Interviewer: What surface does the binder cover on this target, the UPF0102 protein HMPREF9240_00860 from Winkia?

Designer: The binder, an antibody Fv, covers the arginine-rich end of a helix, the loop after it, and neighbouring strands with exposed hydrophobic side chains. Every structure and binding effect here is a computed prediction, plausible perhaps, but not a measurement.

Interviewer: The target sequence is: MSGEIGNAGESLACKVLTDAGLVILERNWRAGHLEADIVAFDPAAGTTVICEVKTRRSRVAGAPVEAVDHKKMVHLRALASEWIRRHGPTLMRIDVVGIDCVIPPRVTYIRGVQ

The starting heavy (HC) and light (LC) variable domains are: VH: QVQLQESGPGLVKPSETLSLTCTVSGFSVGSYHWHWVRQAPGKGLEWLGVIRYDGDTNYNTPFTSRLTISVDTSKNQFSLKLSSVTAADTAVYYCARAKNLFFDHWGQGTLVTVSS VL: EIVLTQSPDFQSVTPKEKVTITCRASQSKSRVAHWYQQKPDQSPKLLIKHTPVLMSGIPSRFSGSGSGTDFTLTINSLEAEDAATYYCQQSTGYSVTFGQGTKLEIK

The predicted pose of the binder on its target:
Amino acid sequence: MSGEIGNAGESLACKVLTDAGLVILERNWRAGHLEADIVAFDPAAGTTVICEVKTRRSRVAGAPVEAVDHKKMVHLRALASEWIRRHGPTLMRIDVVGIDCVIPPRVTYIRGVQ
Amino acid sequence: QVQLQESGPGLVKPSETLSLTCTVSGFSVGSYHWHWVRQAPGKGLEWLGVIRYDGDTNYNTPFTSRLTISVDTSKNQFSLKLSSVTAADTAVYYCARAKNLFFDHWGQGTLVTVSS
Amino acid sequence: EIVLTQSPDFQSVTPKEKVTITCRASQSKSRVAHWYQQKPDQSPKLLIKHTPVLMSGIPSRFSGSGSGTDFTLTINSLEAEDAATYYCQQSTGYSVTFGQGTKLEIK
């Protein structure tokens, strides 16, 4: 995935999250060799959110957001645990924003994939 | 309900060690991150350091050589030791609980005066 | 590392007026700020977390806004009980920084 597409995808994901009422806490948050694309806070749920951003170049519009595979879910849960270790207890949730790079971009936001 | 109570001597001689204890009730001291913050008379808040629930500590840079924060889970307490004190260390000392980058509970504060 | 500079340092205010307190970070390393109220001889009290999120039990006349390096606490219609010193705070990595404080007095 090119850096240009990834950067545009993360910025669009931040807008999607803020339009949904979330507050962006961090982007590209690193914990050891792992990295969370976005960390946000959902005031309505009282929950800290790690958001995985998935972008792809599609030959056919309408392709669905891919499920986060098991290994990636393990990494995302490890990031959530490290967030709590560094910043203190908080409710945690994992969300996904999927972006199909068509014109206009198609966005799918899935709350709580676990 | 979470409550924090600072205790310790209110008067400490110069060059000696300032030692304070924060007693935690309502939750286990092992479940949260605990901070010390101080406030010199008429001045603002100054962060000293943190002990995390896994026992790791981080100290504000000016205090790294003099400050020790520790926890005693059997007494549900955490403590501060500040060595080689001077009059500049005279302040109200607060213990506080951190939750997700902010402090949601504070102790009452205890004044420690450094004087001969 | 980060220095938080509040403005003003002091303001004498009349009840019912709108009060604005600003907090400027020397670097854009944290995306949010937190605000505390401290009355004389009392511990600080958390008013606002994560920039705009009002803590439970805090009057709606308090609000927070800002982004980047500039953050604002607003008291929309000042009450006498709001006379206090206000602090902004950020955390970066494992470090915590407070602004120098803004004292509000009732005229």

Numbering runs sequentially along each chain, and residues without HC or LC belong to the target. What does the first step, HC K99L + LC G93D, do?

Designer: HC Lys99 only grazes His87 and Pro89, and LC Gly93 hardly reaches His87. The pair is expected to enhance affinity greatly and becomes the parent sequence, on which further edits are made. HC Leu99 rests on Pro89, while LC Asp93, though near Glu26, forms a salt bridge with Arg86 and hydrogen bonds with Trp29 and His87. Both edits plausibly make use of nearly idle positions.

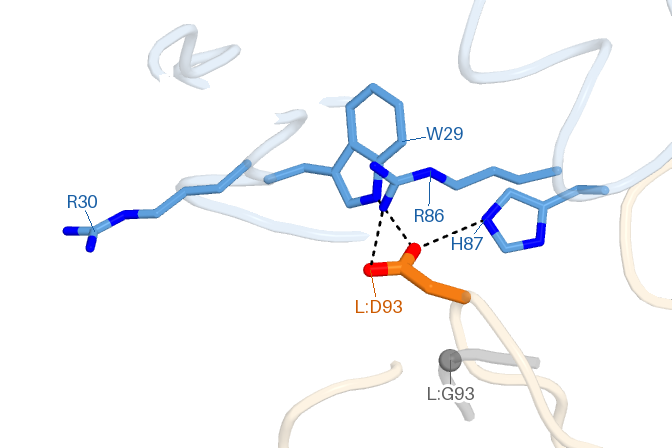
LC G93D is shown with Trp29, Arg30, Arg86 and His87, with the old residue gray, the new one orange and the target blue. Here and below, any dashes link polar atoms that lie close in one sampled model; the text goes by what most predictions agree on, which may be fewer bonds.

Interviewer: What about HC R52E?

Designer: HC Arg52 hydrogen-bonds to the backbone of Arg85 and Arg86, close to Arg85's positive charge. The reversal is expected to reduce affinity sharply. HC Glu52 gains a salt bridge with Arg85, but those backbone bonds vanish, as do others at His87 and Leu25. A carboxylate may be ill suited to a spot facing backbone oxygens.

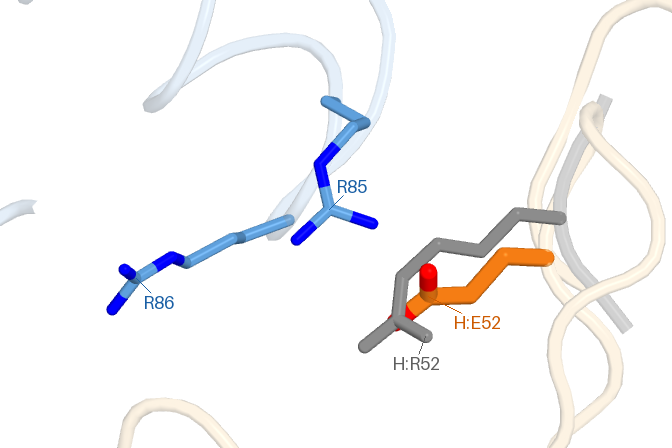
HC R52E is shown beside Arg85 and Arg86.

Interviewer: How does HC D54I + HC N100L fare?

Designer: HC Asp54 pairs with Arg85, while HC Asn100 hydrogen-bonds to Thr48, Trp83 and the His87 backbone. A large reduction in affinity is expected. No reliable binding arrangement emerges, so the new contacts are unknown, but neither hydrocarbon side chain can supply the old polar bonds.

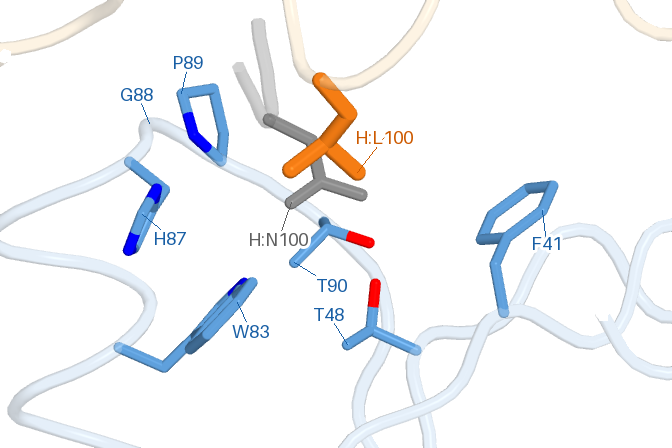
HC N100L is shown among Thr48, Trp83, His87 and Thr90.

Interviewer: And HC H33Y + HC R52E + LC R31G?

Designer: HC His33 and HC Arg52 bond to the backbone at the helix end, and LC Arg31 lies against Ile24, Leu25 and Arg27. This step is expected to reduce affinity greatly. The binder's placement is uncertain, and since HC R52E is damaging alone, the other edits cannot be judged.

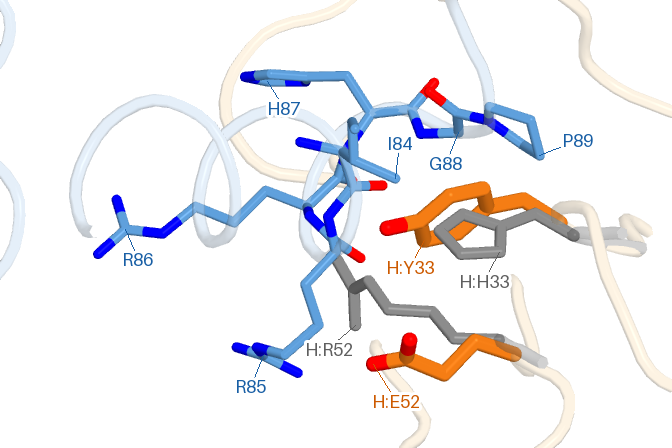
HC H33Y + HC R52E is overlaid on the parent's pose near Arg85, Arg86 and Gly88.

Interviewer: What happens with HC H33W + LC V53D?

Designer: HC His33 nestles against Arg85, Arg86 and Gly88, and LC Val53 touches Pro43. Predicted affinity falls steeply, with no dependable pose. Tryptophan may crowd the helix end, or aspartate may put charge against a nonpolar patch.

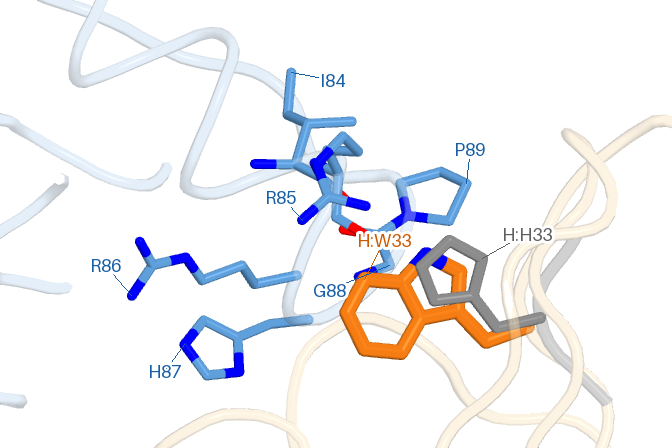
HC H33W is overlaid on the parent's pose beside Ile84 through Pro89.

Interviewer: What follows from HC H33Q + HC N100L + LC K29Y?

Designer: HC His33 bonds to the Arg85 backbone, HC Asn100 to Thr48 and Trp83, and LC Lys29 forms a salt bridge with Glu26. These edits are expected to reduce affinity substantially. The complex is too uncertain to read. HC N100L recurs here, making it a suspect, though it is not isolated.

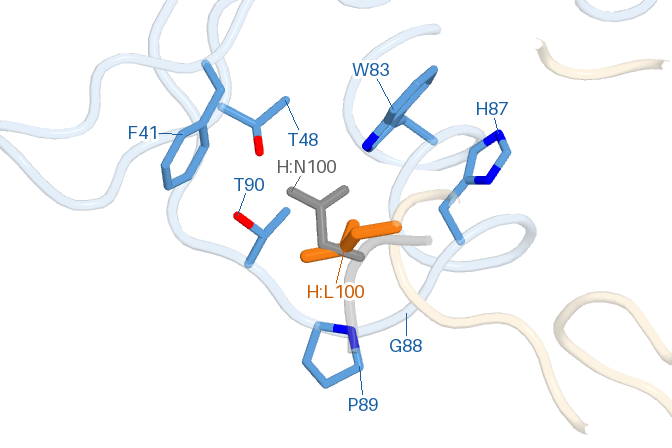
HC N100L appears with Phe41, Thr48, Trp83 and His87.

Interviewer: What does HC A98Y do?

Designer: HC Ala98 makes only glancing contact with Pro89. The edit is expected to enhance affinity and joins the parent sequence. HC Tyr98 lies against His87 and hydrogen-bonds to it. Its neighbours adjust, with HC His33 reaching His87 and HC Leu101 reaching Leu25, although some backbone bonds go. Tyrosine probably fills space that alanine leaves empty.

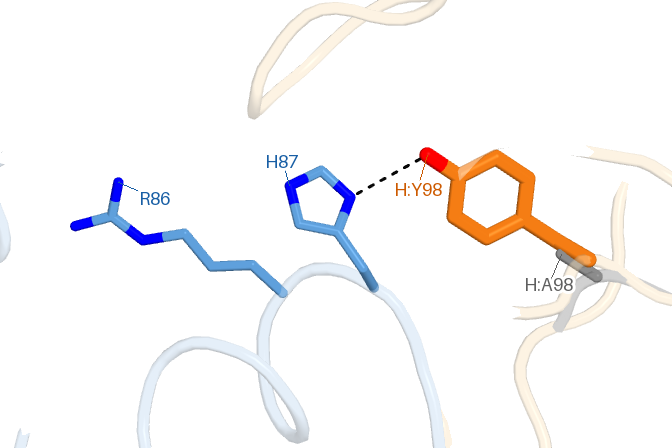
HC A98Y is shown with Arg86 and His87.

Interviewer: How about LC R31I + LC D93W?

Designer: LC Arg31 now covers Ile24, Leu25 and Glu26, and LC Asp93 links Trp29, Arg86 and His87. Affinity is expected to be much reduced. LC Ile31 keeps Ile24 and Leu25, but LC Trp93 merely leans on Arg86, without the salt bridge or hydrogen bonds. A bulky ring probably suits this polar site poorly, though either edit may contribute.

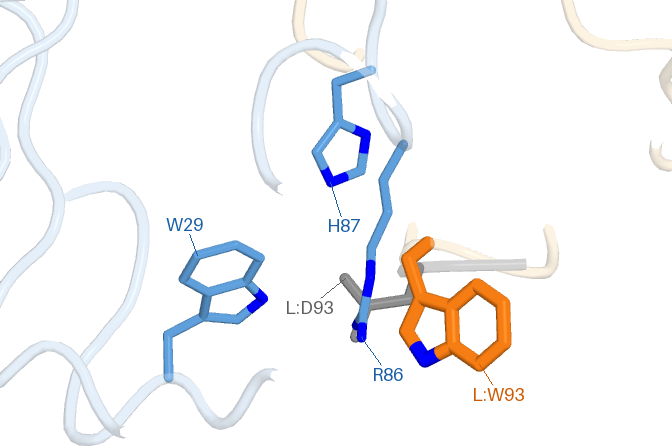
LC D93W is shown with Trp29, Arg86 and His87.

Interviewer: And HC L101V?

Designer: HC Leu101 touches Leu25, Trp83 and His87. Shortening it is expected to reduce affinity. HC Val101 stays on His87 and bonds to its backbone but loses Leu25 and Trp83, and HC Tyr98 loses its hydrogen bond. Leucine's reach seems to matter for spanning strand and helix.

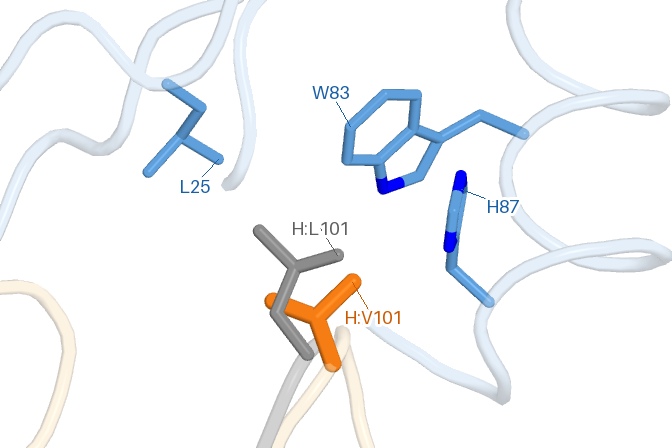
HC L101V is shown among Leu25, Trp83 and His87.

Interviewer: Where does HC D56A + LC H50L + LC D93T lead?

Designer: HC Asp56 pairs with Arg85, LC His50 contacts Leu25 and Phe41, and LC Asp93 bonds to Trp29, Arg86 and His87. The combination is expected to reduce affinity markedly. HC Ala56 has no lasting contact, LC Leu50 keeps only Phe41, and LC Thr93 simply rests on Arg86. The cost may be spread across these sites.

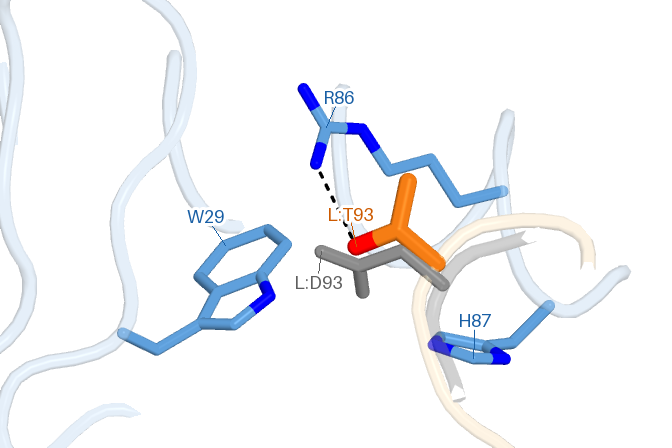
LC D93T is shown beside Trp29, Arg86 and His87.

Interviewer: What is predicted for HC G30S + HC L101P + LC R31K?

Designer: HC Gly30 has no consistent target contact, HC Leu101 spans Leu25, Trp83 and His87, and LC Arg31 lies along Ile24 to Glu26. Greatly reduced affinity is expected, and the binder has no trustworthy placement. Proline could distort the HC loop and shorten its reach, but that is conjecture.

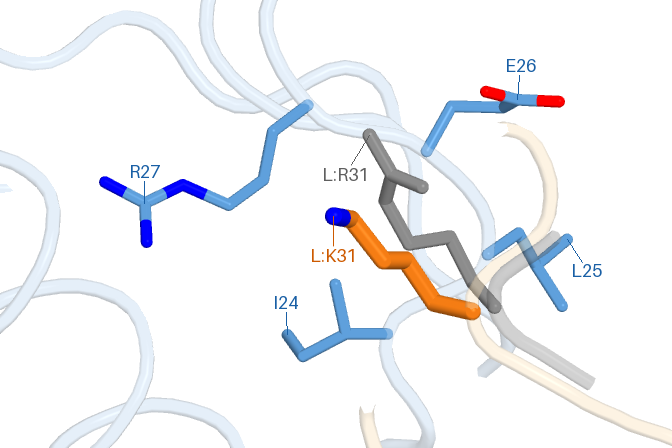
LC R31K is shown along Ile24, Leu25, Glu26 and Arg27.

Interviewer: What about HC S31R + HC R52Y?

Designer: HC Ser31 skims Pro89, and HC Arg52 bonds to the Arg86 backbone. Predicted affinity is essentially unchanged, so the parent sequence stays. HC Arg31 still only skims Pro89, HC Tyr52 brushes Arg85 and Arg86, and HC Asp56 loses its salt bridge. Arginine thus seems replaceable at HC 52, suggesting that the earlier penalty comes from glutamate itself.

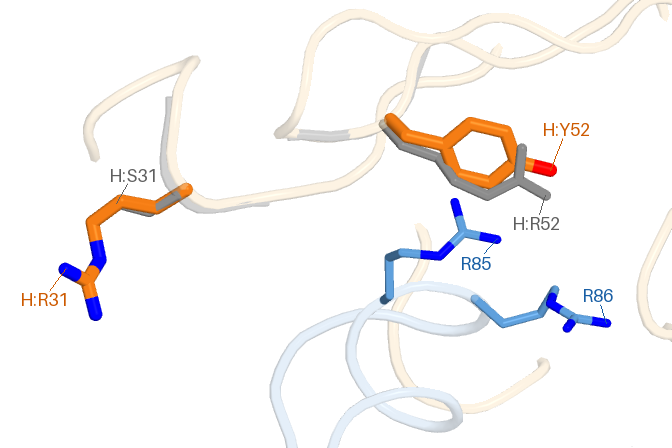
HC S31R + HC R52Y is shown with Arg85 and Arg86.

Interviewer: How does HC D56E + HC Y98L + LC H50W compare?

Designer: HC Asp56 engages Arg85, HC Tyr98 holds His87, and LC His50 touches Leu25 and Phe41. This step is expected to reduce affinity severely. LC Trp50 adds Val23, but HC Glu56 loses Arg85, HC Leu98 scarcely meets His87, and HC His33 loses its backbone bonds. Extra strand contact apparently cannot offset a looser hold on the helix end.

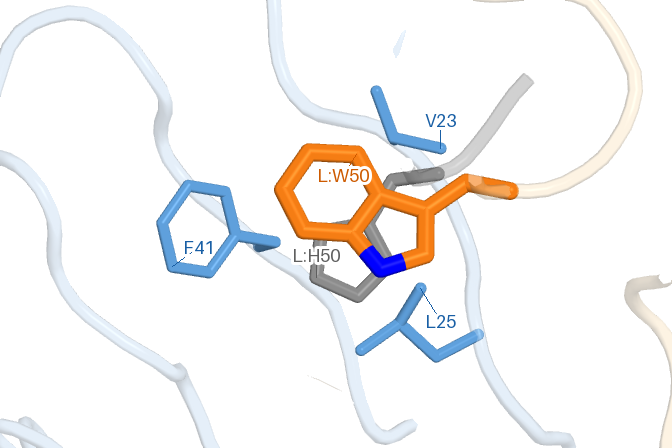
LC H50W is shown with Val23, Leu25 and Phe41.

Interviewer: And HC R52I + LC R31K + LC D93S?

Designer: HC Arg52 bonds to the Arg86 backbone, LC Arg31 covers Ile24 to Glu26, and LC Asp93 links Trp29, Arg86 and His87. Affinity is expected to hold about level, and the parent sequence is kept. HC Ile52 rests on Arg85, LC Lys31 follows the strand and bonds to the Leu25 backbone, and LC Ser93 hydrogen-bonds to Arg86. A small residue that still bonds to Arg86 may stand in for aspartate, unless the other edits mask a loss.

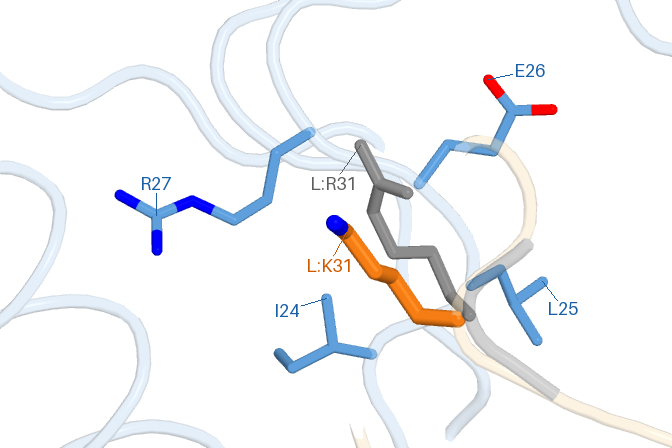
LC R31K appears beside Ile24 through Arg27.

Interviewer: What does HC L99I + HC N100E do?

Designer: HC Leu99 sits on Pro89, and HC Asn100 bonds to Thr48, Trp83 and the His87 backbone. The pair is expected to reduce affinity. HC Ile99 makes only faint contact, while HC Glu100 keeps the backbone bond but trades Thr48 and Trp83 for a hydrogen bond to Thr90. The longer, charged side chain probably cannot mimic asparagine's amide, though the lost packing may also count.

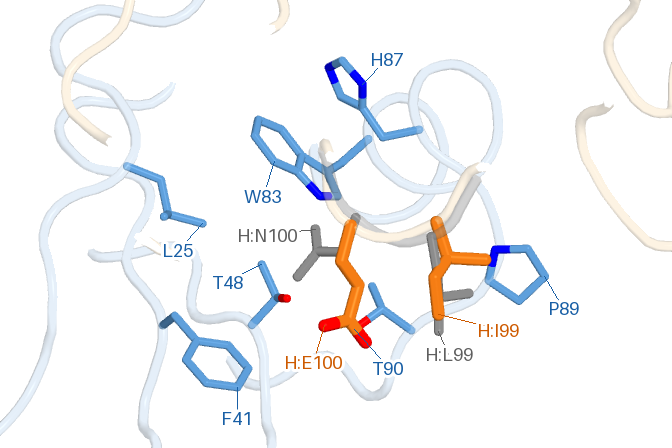
HC L99I + HC N100E is shown with Thr48, Trp83, His87, Pro89 and Thr90.

Interviewer: What happens with HC Y53F + HC N58D + LC V53I?

Designer: HC Tyr53 touches Ile84 and Pro89, HC Asn58 has no stable contact, and LC Val53 meets Pro43. Together the edits are expected to enhance affinity, and all enter the parent sequence. HC Phe53 adds Gly88, LC Ile53 adds Phe41, and HC Asp58 still has no steady partner. Better nonpolar fit is a plausible reason, although HC Leu99 slips off Pro89 and LC Lys49 off Phe41. No single edit can take the credit.

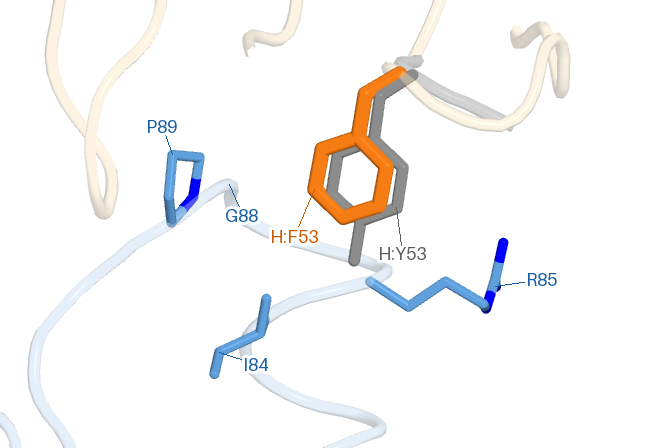
HC Y53F is shown with Ile84, Arg85, Gly88 and Pro89.

Interviewer: How about HC N100Y + HC L101T + LC D93I?

Designer: HC Asn100 bonds to Thr48, Trp83 and His87, HC Leu101 reaches from the helix to Leu25, and LC Asp93 bonds to Trp29, Arg86 and His87. A steep reduction in affinity is expected. HC Tyr100 lies on Phe41 and Thr90, HC Thr101 loses Leu25, and LC Ile93 touches Trp29 and Arg86. The polar bonds are gone, and packing alone seems a poor substitute.

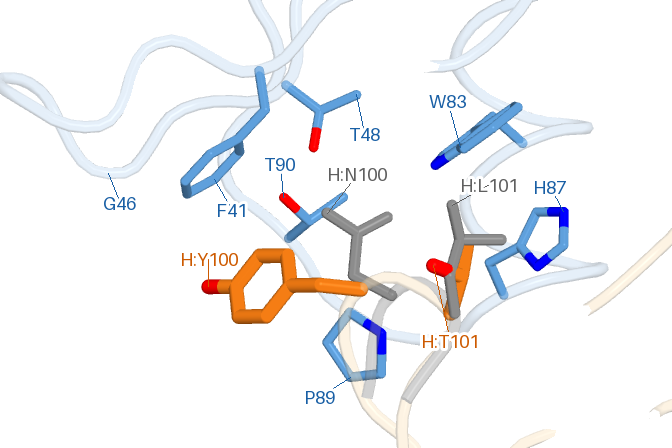
HC N100Y + HC L101T is shown among Phe41, Thr48, Trp83, His87 and Thr90.

Interviewer: Which design comes out best overall?

Designer: The one carrying HC Y53F + HC N58D + HC A98Y + HC K99L + LC V53I + LC G93D. Its interface is confidently modelled, and these edits are expected to enhance affinity greatly over the start.

Its sequence is: VH: QVQLQESGPGLVKPSETLSLTCTVSGFSVGSYHWHWVRQAPGKGLEWLGVIRFDGDTDYNTPFTSRLTISVDTSKNQFSLKLSSVTAADTAVYYCARYLNLFFDHWGQGTLVTVSS VL: EIVLTQSPDFQSVTPKEKVTITCRASQSKSRVAHWYQQKPDQSPKLLIKHTPILMSGIPSRFSGSGSGTDFTLTINSLEAEDAATYYCQQSTDYSVTFGQGTKLEIK

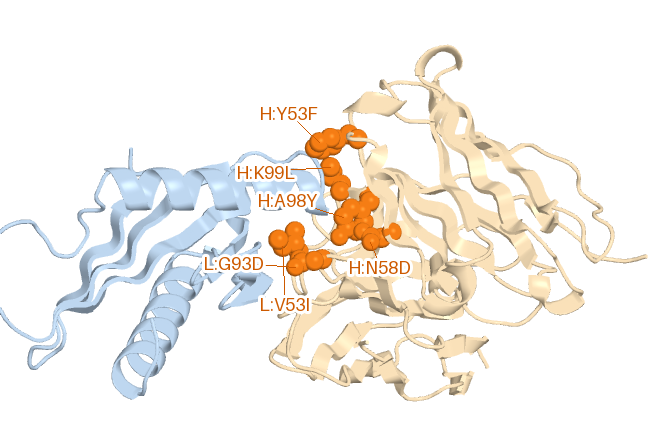
The whole final complex is shown with the target pale blue, the binder pale orange and the side chains that differ from the start as orange spheres.

Interviewer: So what does this target want from a binder?

Designer: The predictions favor surrounding His87 and the helix end with well-placed hydrogen bonds: histidine at HC 33, tyrosine at HC 98, and asparagine at HC 100 for Thr48 and Trp83. LC 93 suits aspartate, or possibly serine, facing Arg86, while HC Asp54 and HC Asp56 complement Arg85.

They also favor nonpolar side chains with enough reach: leucine at HC 101 between Leu25 and Trp83, and probably phenylalanine at HC 53 over Ile84 and Pro89, and isoleucine at LC 53 over Phe41 and Pro43.

The clearest things to avoid, judging from single edits, are glutamate at the otherwise tolerant HC 52 and a shorter side chain at HC 101. Combined edits also argue, less directly, against replacing HC His33 or HC Asn100, and against bulky or beta-branched residues at LC 93.